A serine at the start of a helix, where carrier domains typically bear their phosphopantetheine arm, marked the site on the target, a carrier domain-containing protein from Bradyrhizobium.

Target sequence: MNGPTTDDVRAFFGAFLNRKLEDRGRHPLRDLPDDYDLLLSGALDSLAFVEMMMAAGEHFDREIDFENLDPEQMTLIGPLCLFVSEQLRPHPS

Starting minibinder, 84 residues: MKALEAMIKAYDDIIAHLRSLGTEEGRELADRLQEKKRKVLAEYRKKAAKAGSEGEQRELARWLAKNRREALISFLLFMQKYGQ

Folding the sequences together gives this model.
């Protein structure tokens, strides 16, 4: 109830991705599986990925704890959205 | 190898961006990442010489992807501290 949901985070990332794709003249992405890799797929390059993460912190007005990102899963859209949404809860457990 | 190319591009893009900032902190991180890139490439050559099986090739690709992601995390932390 308080704070953004995982769905809110996923919608934000989706909008960001599709804006970048549109700028490159590409069709928007929809219904991405949780194991879709944002970097290996070519949807984002490394600088755009960082831009997205910084924009997420600004959009949701929260300092995201990037030290706790799991390097094995950080570019997979499902685990990434879950990680970010957990950071946005008012009382993280 | 796609994982190697992706790692090199990530390091090179991040290093170039950090140097473009014109700050001592950006240059310091760029220098550390350049040295890390050199060490990872040296270790890659050793690992690639020994990786014969398909499973070993997949592990090598995962290791390269992990190194790429570690550079991304370093850059994220830098931008969070100095970029805002």
């Amino acid at each position: 109830m308080n704070g953004p949901t995982t769905d809110d985070v996923r919608a934000f990332f989706g909008a960001f991705l599709n804006r970048k794709l549109e700028d490159r003249g590409r069709h928007p992405l929809r219904d991405l599986p949780d194991d879709y890799d944002l970097l290996l797929s070519g949807a984002l390059d490394s600088l755009a990925f960082v831009e997205m993460m910084m924009a997420a912190g600004e959009h949701f007005d929260r300092e995201i704890d990037f030290e706790n990102l799991d390097p094995e899963q950080m570019t997979l859209i499902g685990p990434l959205c879950l990680f970010v949404s957990e950071q946005l809860r008012p009382h993280p457990s | 190898m796609k994982a190697l190319e992706a790692m090199i591009k990530a390091y090179d893009d991040i290093i170039a961006h950090l140097r473009s900032l014109g700050t001592e902190e950006g240059r310091e991180l760029a220098d550390r990442l350049q040295e890390k890139k050199r060490k990872v490439l040296a270790e890659y050559r050793k690992k690639a010489a020994k990786a014969g099986s398909e499973g070993e090739q997949r592990e090598l690709a995962r290791w390269l992807a992990k190194n790429r992601r570690e550079a991304l995390i370093s850059f994220l932390l830098f931008m969070q501290k100095y970029g805002q």

All structures and effects described here came from a predictive model, and binding was never measured. Around the serine, Ser46, the target presented a nonpolar surface that included Leu39, Leu40, Leu47, Val50, Met53, Met54, Phe66 and Met74, bordered by acidic residues. The binder covered it mainly with helix 3, with a smaller contribution from helix 1. Each design was made from, and compared with, the best sequence so far, called the working design.

## Leu77His + Gln80His

Binder Leu77 lay against target Phe66 and Glu67, while Gln80 touched Glu63 and Phe66 and hydrogen-bonded to the Ile64 backbone. The calculation strongly disfavored the pair of histidines. The binder could not be placed reliably, perhaps because the rings reproduced neither the leucine packing nor the glutamine hydrogen bond.

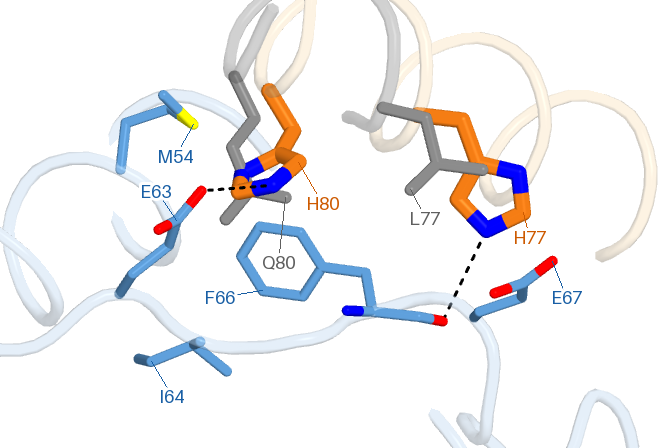
Leu77His + Gln80His near target Glu63, Ile64, Phe66 and Glu67, with old side chains gray, new ones orange and target residues blue. Dashes in these pictures mark polar contacts in a single prediction; the text follows the consensus of the predictions, so the two can differ.

## Asp13Leu

Asp13, on binder helix 1, rested against target Leu47. With leucine there, the modelled interaction became weaker. The new side chain kept Leu47 and also reached target Asp45, where it may have shielded a charge from water without offering a polar partner.

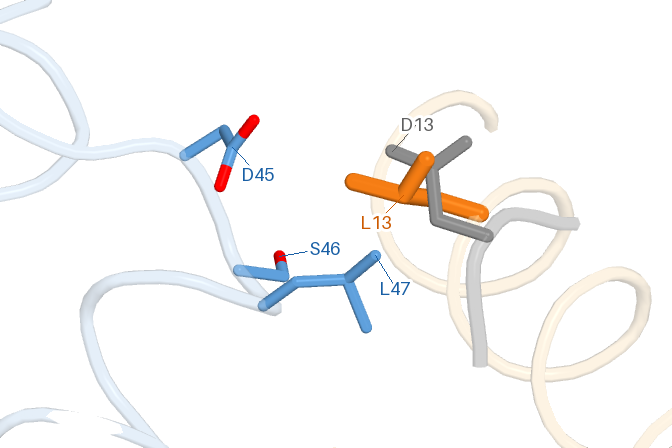
Asp13Leu beside target Asp45, Ser46 and Leu47.

## Ile73Leu

Binder Ile73 contacted Leu69 and Met74 in a target loop. Replacing it with leucine made little difference to the prediction, and isoleucine was retained. Leu73 kept Met74 and exchanged Leu69 for Pro71. Elsewhere, gains that included a salt bridge from binder Arg69 to target Glu72 may have offset the separation of binder Met79 from target Met54.

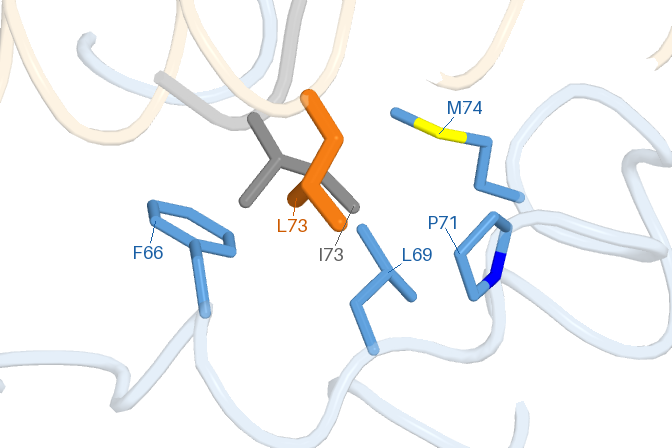
Ile73Leu among target Phe66, Leu69, Pro71 and Met74.

## Asp13Val

Valine replaced binder Asp13, the neighbor of target Leu47. This was predicted to destabilize the complex. Val13 still touched Leu47, so the contacts gave no explanation. Together with the leucine result, it suggested that a polar side chain suited this position better than a hydrocarbon.

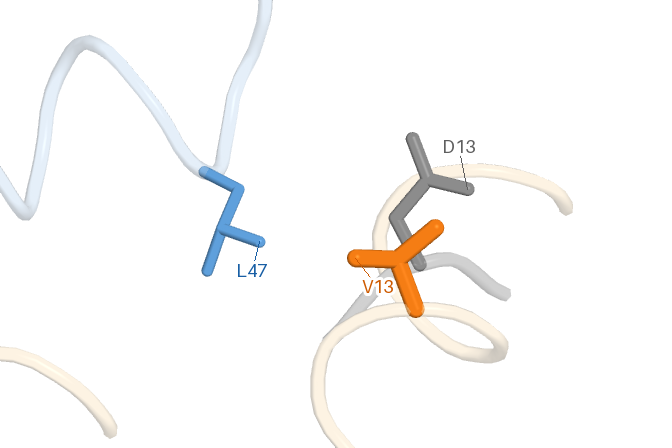
Asp13Val next to target Leu47.

## Arg69Tyr + Gln80Tyr

Binder Arg69 formed a salt bridge with target Asp37, touched Met74, and hydrogen-bonded to Thr75 and the backbone of Pro71 and Glu72. Binder Gln80 bonded to the target's Ile64 backbone. Tyrosine at both positions was heavily disfavored by the calculation, and no dependable arrangement emerged. Removing polar anchors at both ends of the contact was a plausible cause, though their effects could not be separated.

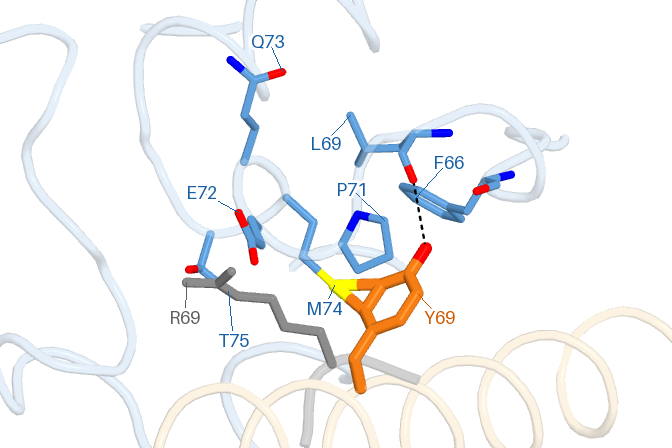
Arg69Tyr with target Pro71, Glu72, Met74 and Thr75.

## Ala10His

Binder Ala10 only grazed target Ser46. Histidine in its place weakened the modelled interaction. His10 nevertheless hydrogen-bonded to Ser46, and packing increased elsewhere, including between binder Ile14 and the same serine. The contacts did not account for the result, although partly burying a polar ring may have cost more than the bond returned.

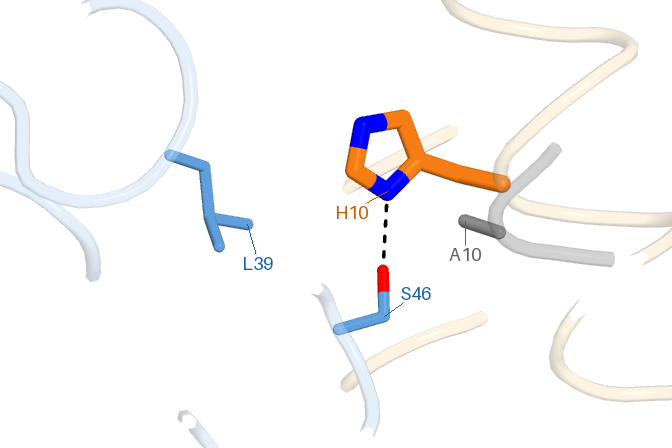
Ala10His near target Leu39 and Ser46.

## Ala10Val

The same binder alanine, at the fringe of target Ser46, was changed to valine. The calculation was indifferent, and alanine stayed. Val10 made fuller contact with Ser46, which suggested that there was room for a small nonpolar group but little to gain from pressing it against a polar residue.

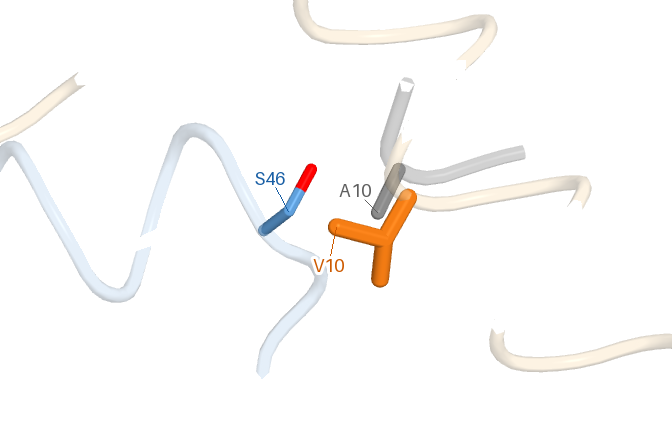
Ala10Val beside target Ser46.

## Asp13Ile

Isoleucine took the place of binder Asp13 alongside target Leu47. A large destabilization was predicted, and the binder had no reliable position. Leucine, valine and isoleucine had thus all fared worse than aspartate, consistent with a preference for polarity here. Why isoleucine was the most costly remained unclear.

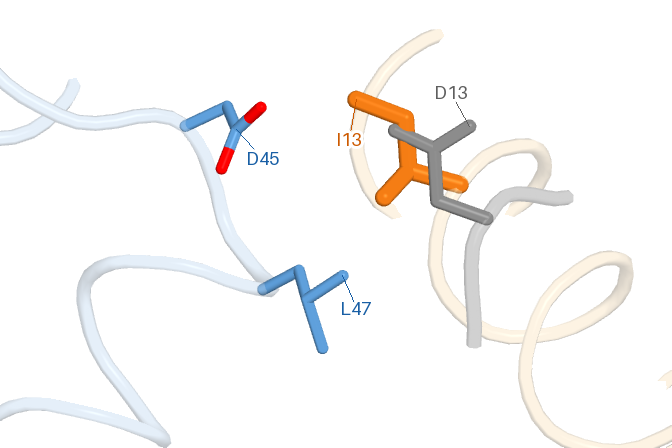
Asp13Ile with target Asp45 and Leu47.

## Phe75Met + Met79Glu

Binder Phe75 covered target Leu47 and Val50, and binder Met79 met Met54 farther along the same target helix. The calculation favored the double replacement, which became the working design. Met75 kept only Val50, while Glu79 still lay against Met54. A flexible methionine may have fitted more easily than the ring, and glutamate could have packed through its methylene groups with its charge in water. Neither replacement was tested alone.

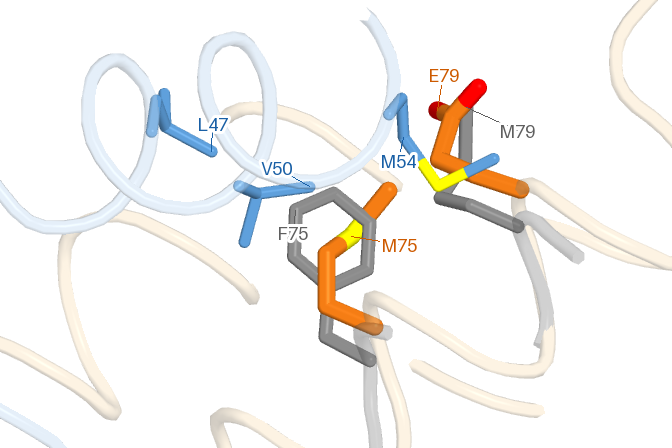
Phe75Met + Met79Glu along target Leu47, Val50 and Met54.

## Leu76Asn

Binder Leu76 sat in the hydrophobic patch formed by target Val50, Met53 and Phe66. With asparagine, the modelled interaction grew much weaker. The binder adopted a different orientation in which Asn76 had no consistent partner. Because the two side chains are similar in size, the likely problem was a polar amide facing a surface with little to offer it in hydrogen bonds.

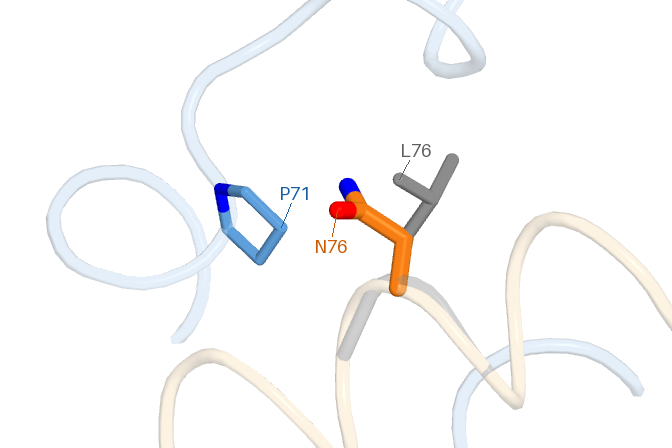
Leu76Asn and target Pro71, with the old binder superimposed on the new pose.

## Ile14Met + Leu76Phe

Binder Ile14 brushed target Leu47, and Leu76 occupied the target's Val50, Met53 and Phe66 patch. The combination was disfavored by the calculation. Met14 lightly touched target Ser46, while Phe76 kept the patch and extended to Met54. Binder Gln80 lost contact with Phe66, suggesting crowding by the ring, although Met14 may also have contributed.

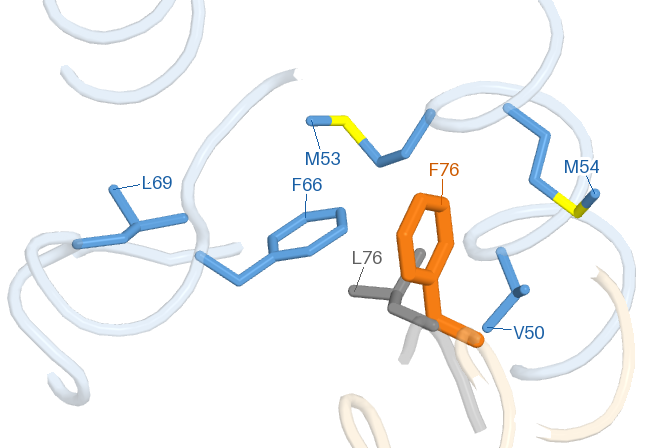
Leu76Phe among target Val50, Met53, Met54 and Phe66.

## Leu76Val + Gln80Phe

Binder Leu76 and Gln80, a helical turn apart, both touched target Phe66, and the glutamine also bonded to the Ile64 backbone. Valine and phenylalanine at these positions were predicted to destabilize the complex severely. The model found no trustworthy placement. Valine may have been too short to fill the patch, and the phenylalanine ring could not supply the hydrogen bond.

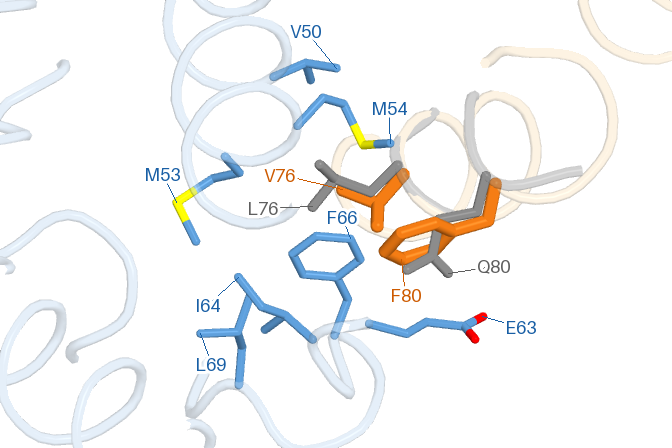
Leu76Val + Gln80Phe superimposed on the earlier design's pose, with target Val50, Met53, Ile64 and Phe66.

## Arg68Met

In the working design, binder Arg68 made only glancing contact with target Leu39, Leu40 and Thr75. Methionine made the modelled interaction much stronger and was carried forward with Met75 and Glu79. Met68 settled against both leucines, probably because an uncharged, flexible chain suited them better than a guanidinium group. Binder helix 1 also engaged more fully: Lys2 touched target Leu40 and hydrogen-bonded to its backbone, and Ile14 met target Ser46.

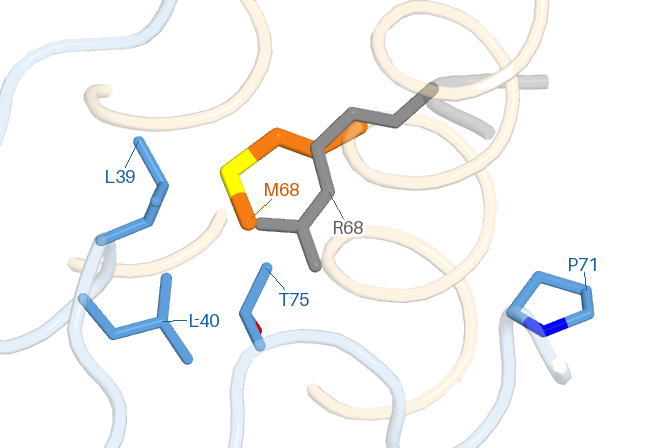
Arg68Met near target Leu39, Leu40, Pro71 and Thr75.

## Arg62Asn

Binder Arg62 was just within reach of target Glu72. Shortening it to asparagine left the predicted stability about the same, and the replacement was not kept. Asn62 had no persistent contact with the target, so the arginine had probably contributed little.

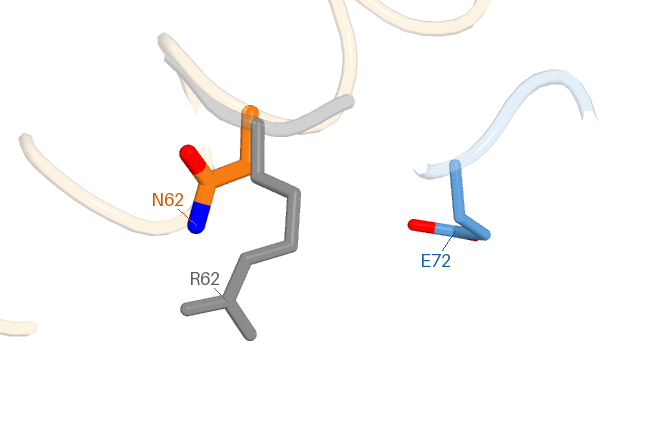
Arg62Asn and target Glu72.

## Glu70Lys

Binder Glu70 leaned on target Pro71. The calculation neither favored nor disfavored lysine, and glutamate remained. Lys70 touched the same proline, suggesting that this contact relied on the aliphatic part of the side chain and was insensitive to the sign of its charge.

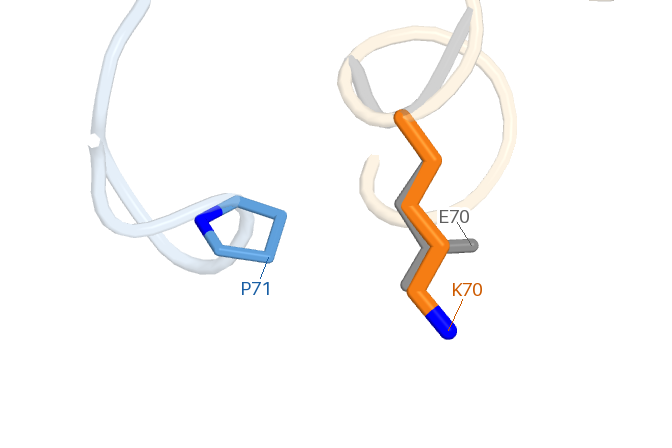
Glu70Lys beside target Pro71.

## Leu76Tyr + Gln80Tyr

Tyrosines replaced binder Leu76, which contacted target Val50, Met53 and Phe66, and binder Gln80, which engaged Glu63, Ile64 and Phe66. The modelled interaction weakened sharply. Tyr76 kept the patch, added Met54 and took over the Ile64 hydrogen bond, while Tyr80 touched only Met54. The binder shifted, and its Arg69 gained backbone hydrogen bonds, but its Lys2 left target Leu40 and its Lys66 lost a salt bridge to target Glu72. Accommodating both rings appeared to disturb distant parts of the interface.

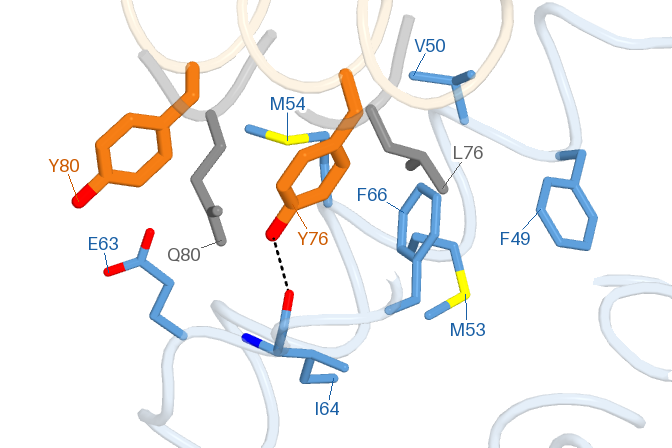
Leu76Tyr + Gln80Tyr with target Val50, Met53, Met54, Ile64 and Phe66.

## Lys66Arg

Binder Lys66 lay along target Pro71 and Glu72 and formed a salt bridge with the latter. No appreciable change was predicted for arginine, so lysine was retained. Arg66 reproduced these contacts, and either positive side chain seemed adequate.

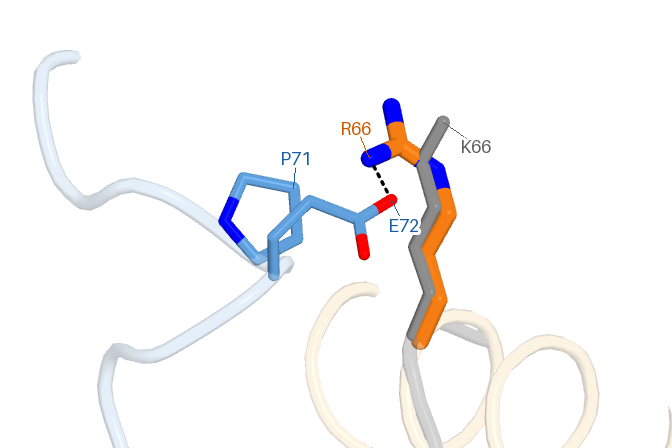
Lys66Arg next to target Pro71 and Glu72.

## Leu72Met

Binder Leu72 was nestled among target Leu39, Ser46, Phe49 and Met74. Methionine here was strongly disfavored by the calculation. It had the same neighbors, but binder Lys2 lost its hold on target Leu40, and binder Lys66 parted from target Pro71. The pocket may have needed the branched shape of leucine to seat the binder, a requirement that the local contacts did not reveal.

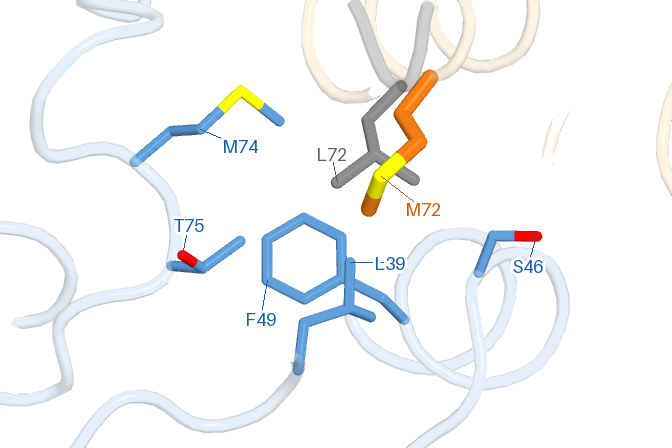
Leu72Met among target Leu39, Ser46, Phe49 and Met74.

## Arg69Glu + Leu76Met

Binder Arg69 linked target Asp37 with the loop from Pro71 to Thr75, while binder Leu76 filled the patch beside Phe66. Together, the replacements were predicted to destabilize the complex greatly. Glu69 kept the loop packing and the Glu72 backbone bond but lost the salt bridge and the other hydrogen bonds. Met76 spread to target Phe49 and Met54, and losses elsewhere included the contact of binder Met68 with target Leu40. Repulsion between Glu69 and Asp37 was a likely factor, though it could not be separated from the effect of Met76.

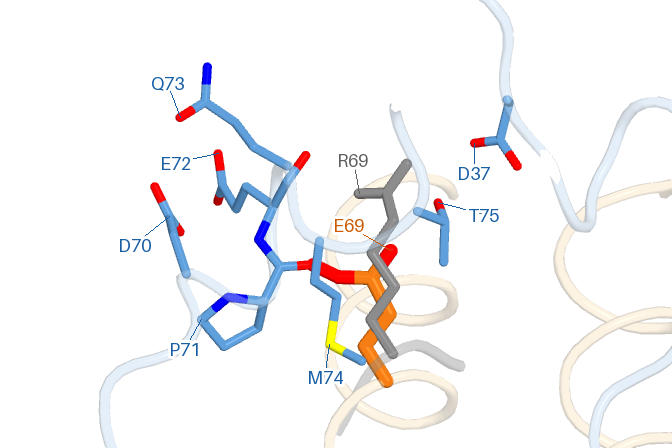
Arg69Glu with target Asp37, Pro71, Glu72, Met74 and Thr75.

## The resulting design and the preferences of the site

The best design overall carried Arg68Met + Phe75Met + Met79Glu, and the calculation strongly favored it over the start.

Final sequence: MKALEAMIKAYDDIIAHLRSLGTEEGRELADRLQEKKRKVLAEYRKKAAKAGSEGEQRELARWLAKNMREALISMLLFEQKYGQ

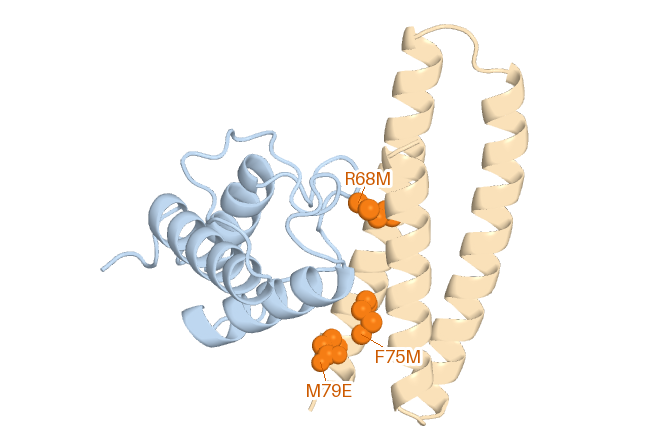
The whole final complex, with the target pale blue, the binder pale orange and side chains that differ from the start shown as orange spheres.

The predictions favored a helix with a closely fitted aliphatic face. Leucine was preferred at binder position 72, among target Leu39, Phe49 and Met74, and at position 76, against target Val50, Met53 and Phe66. Methionine at 68 suited target Leu39 and Leu40 far better than arginine did. Binder Met75 and Glu79 were favored as a pair, and position 73 accepted isoleucine or leucine.

Polar anchors flanked this face, with binder Arg69 reaching target Asp37 and the loop around Pro71, and binder Gln80 reaching the target's Ile64 backbone. Every design that replaced either was strongly disfavored, although each included a second replacement. Binder positions 62, 66 and 70 tolerated the polar alternatives tried.

The calculations argued against aliphatic replacements for binder Asp13, histidine at 10, methionine at 72 and asparagine at 76. Aromatic rings at 76 or 80 also fared poorly in the combinations examined. Several disfavored designs added contacts, so matching the shape and polarity of each patch appeared to matter more than touching more of the target.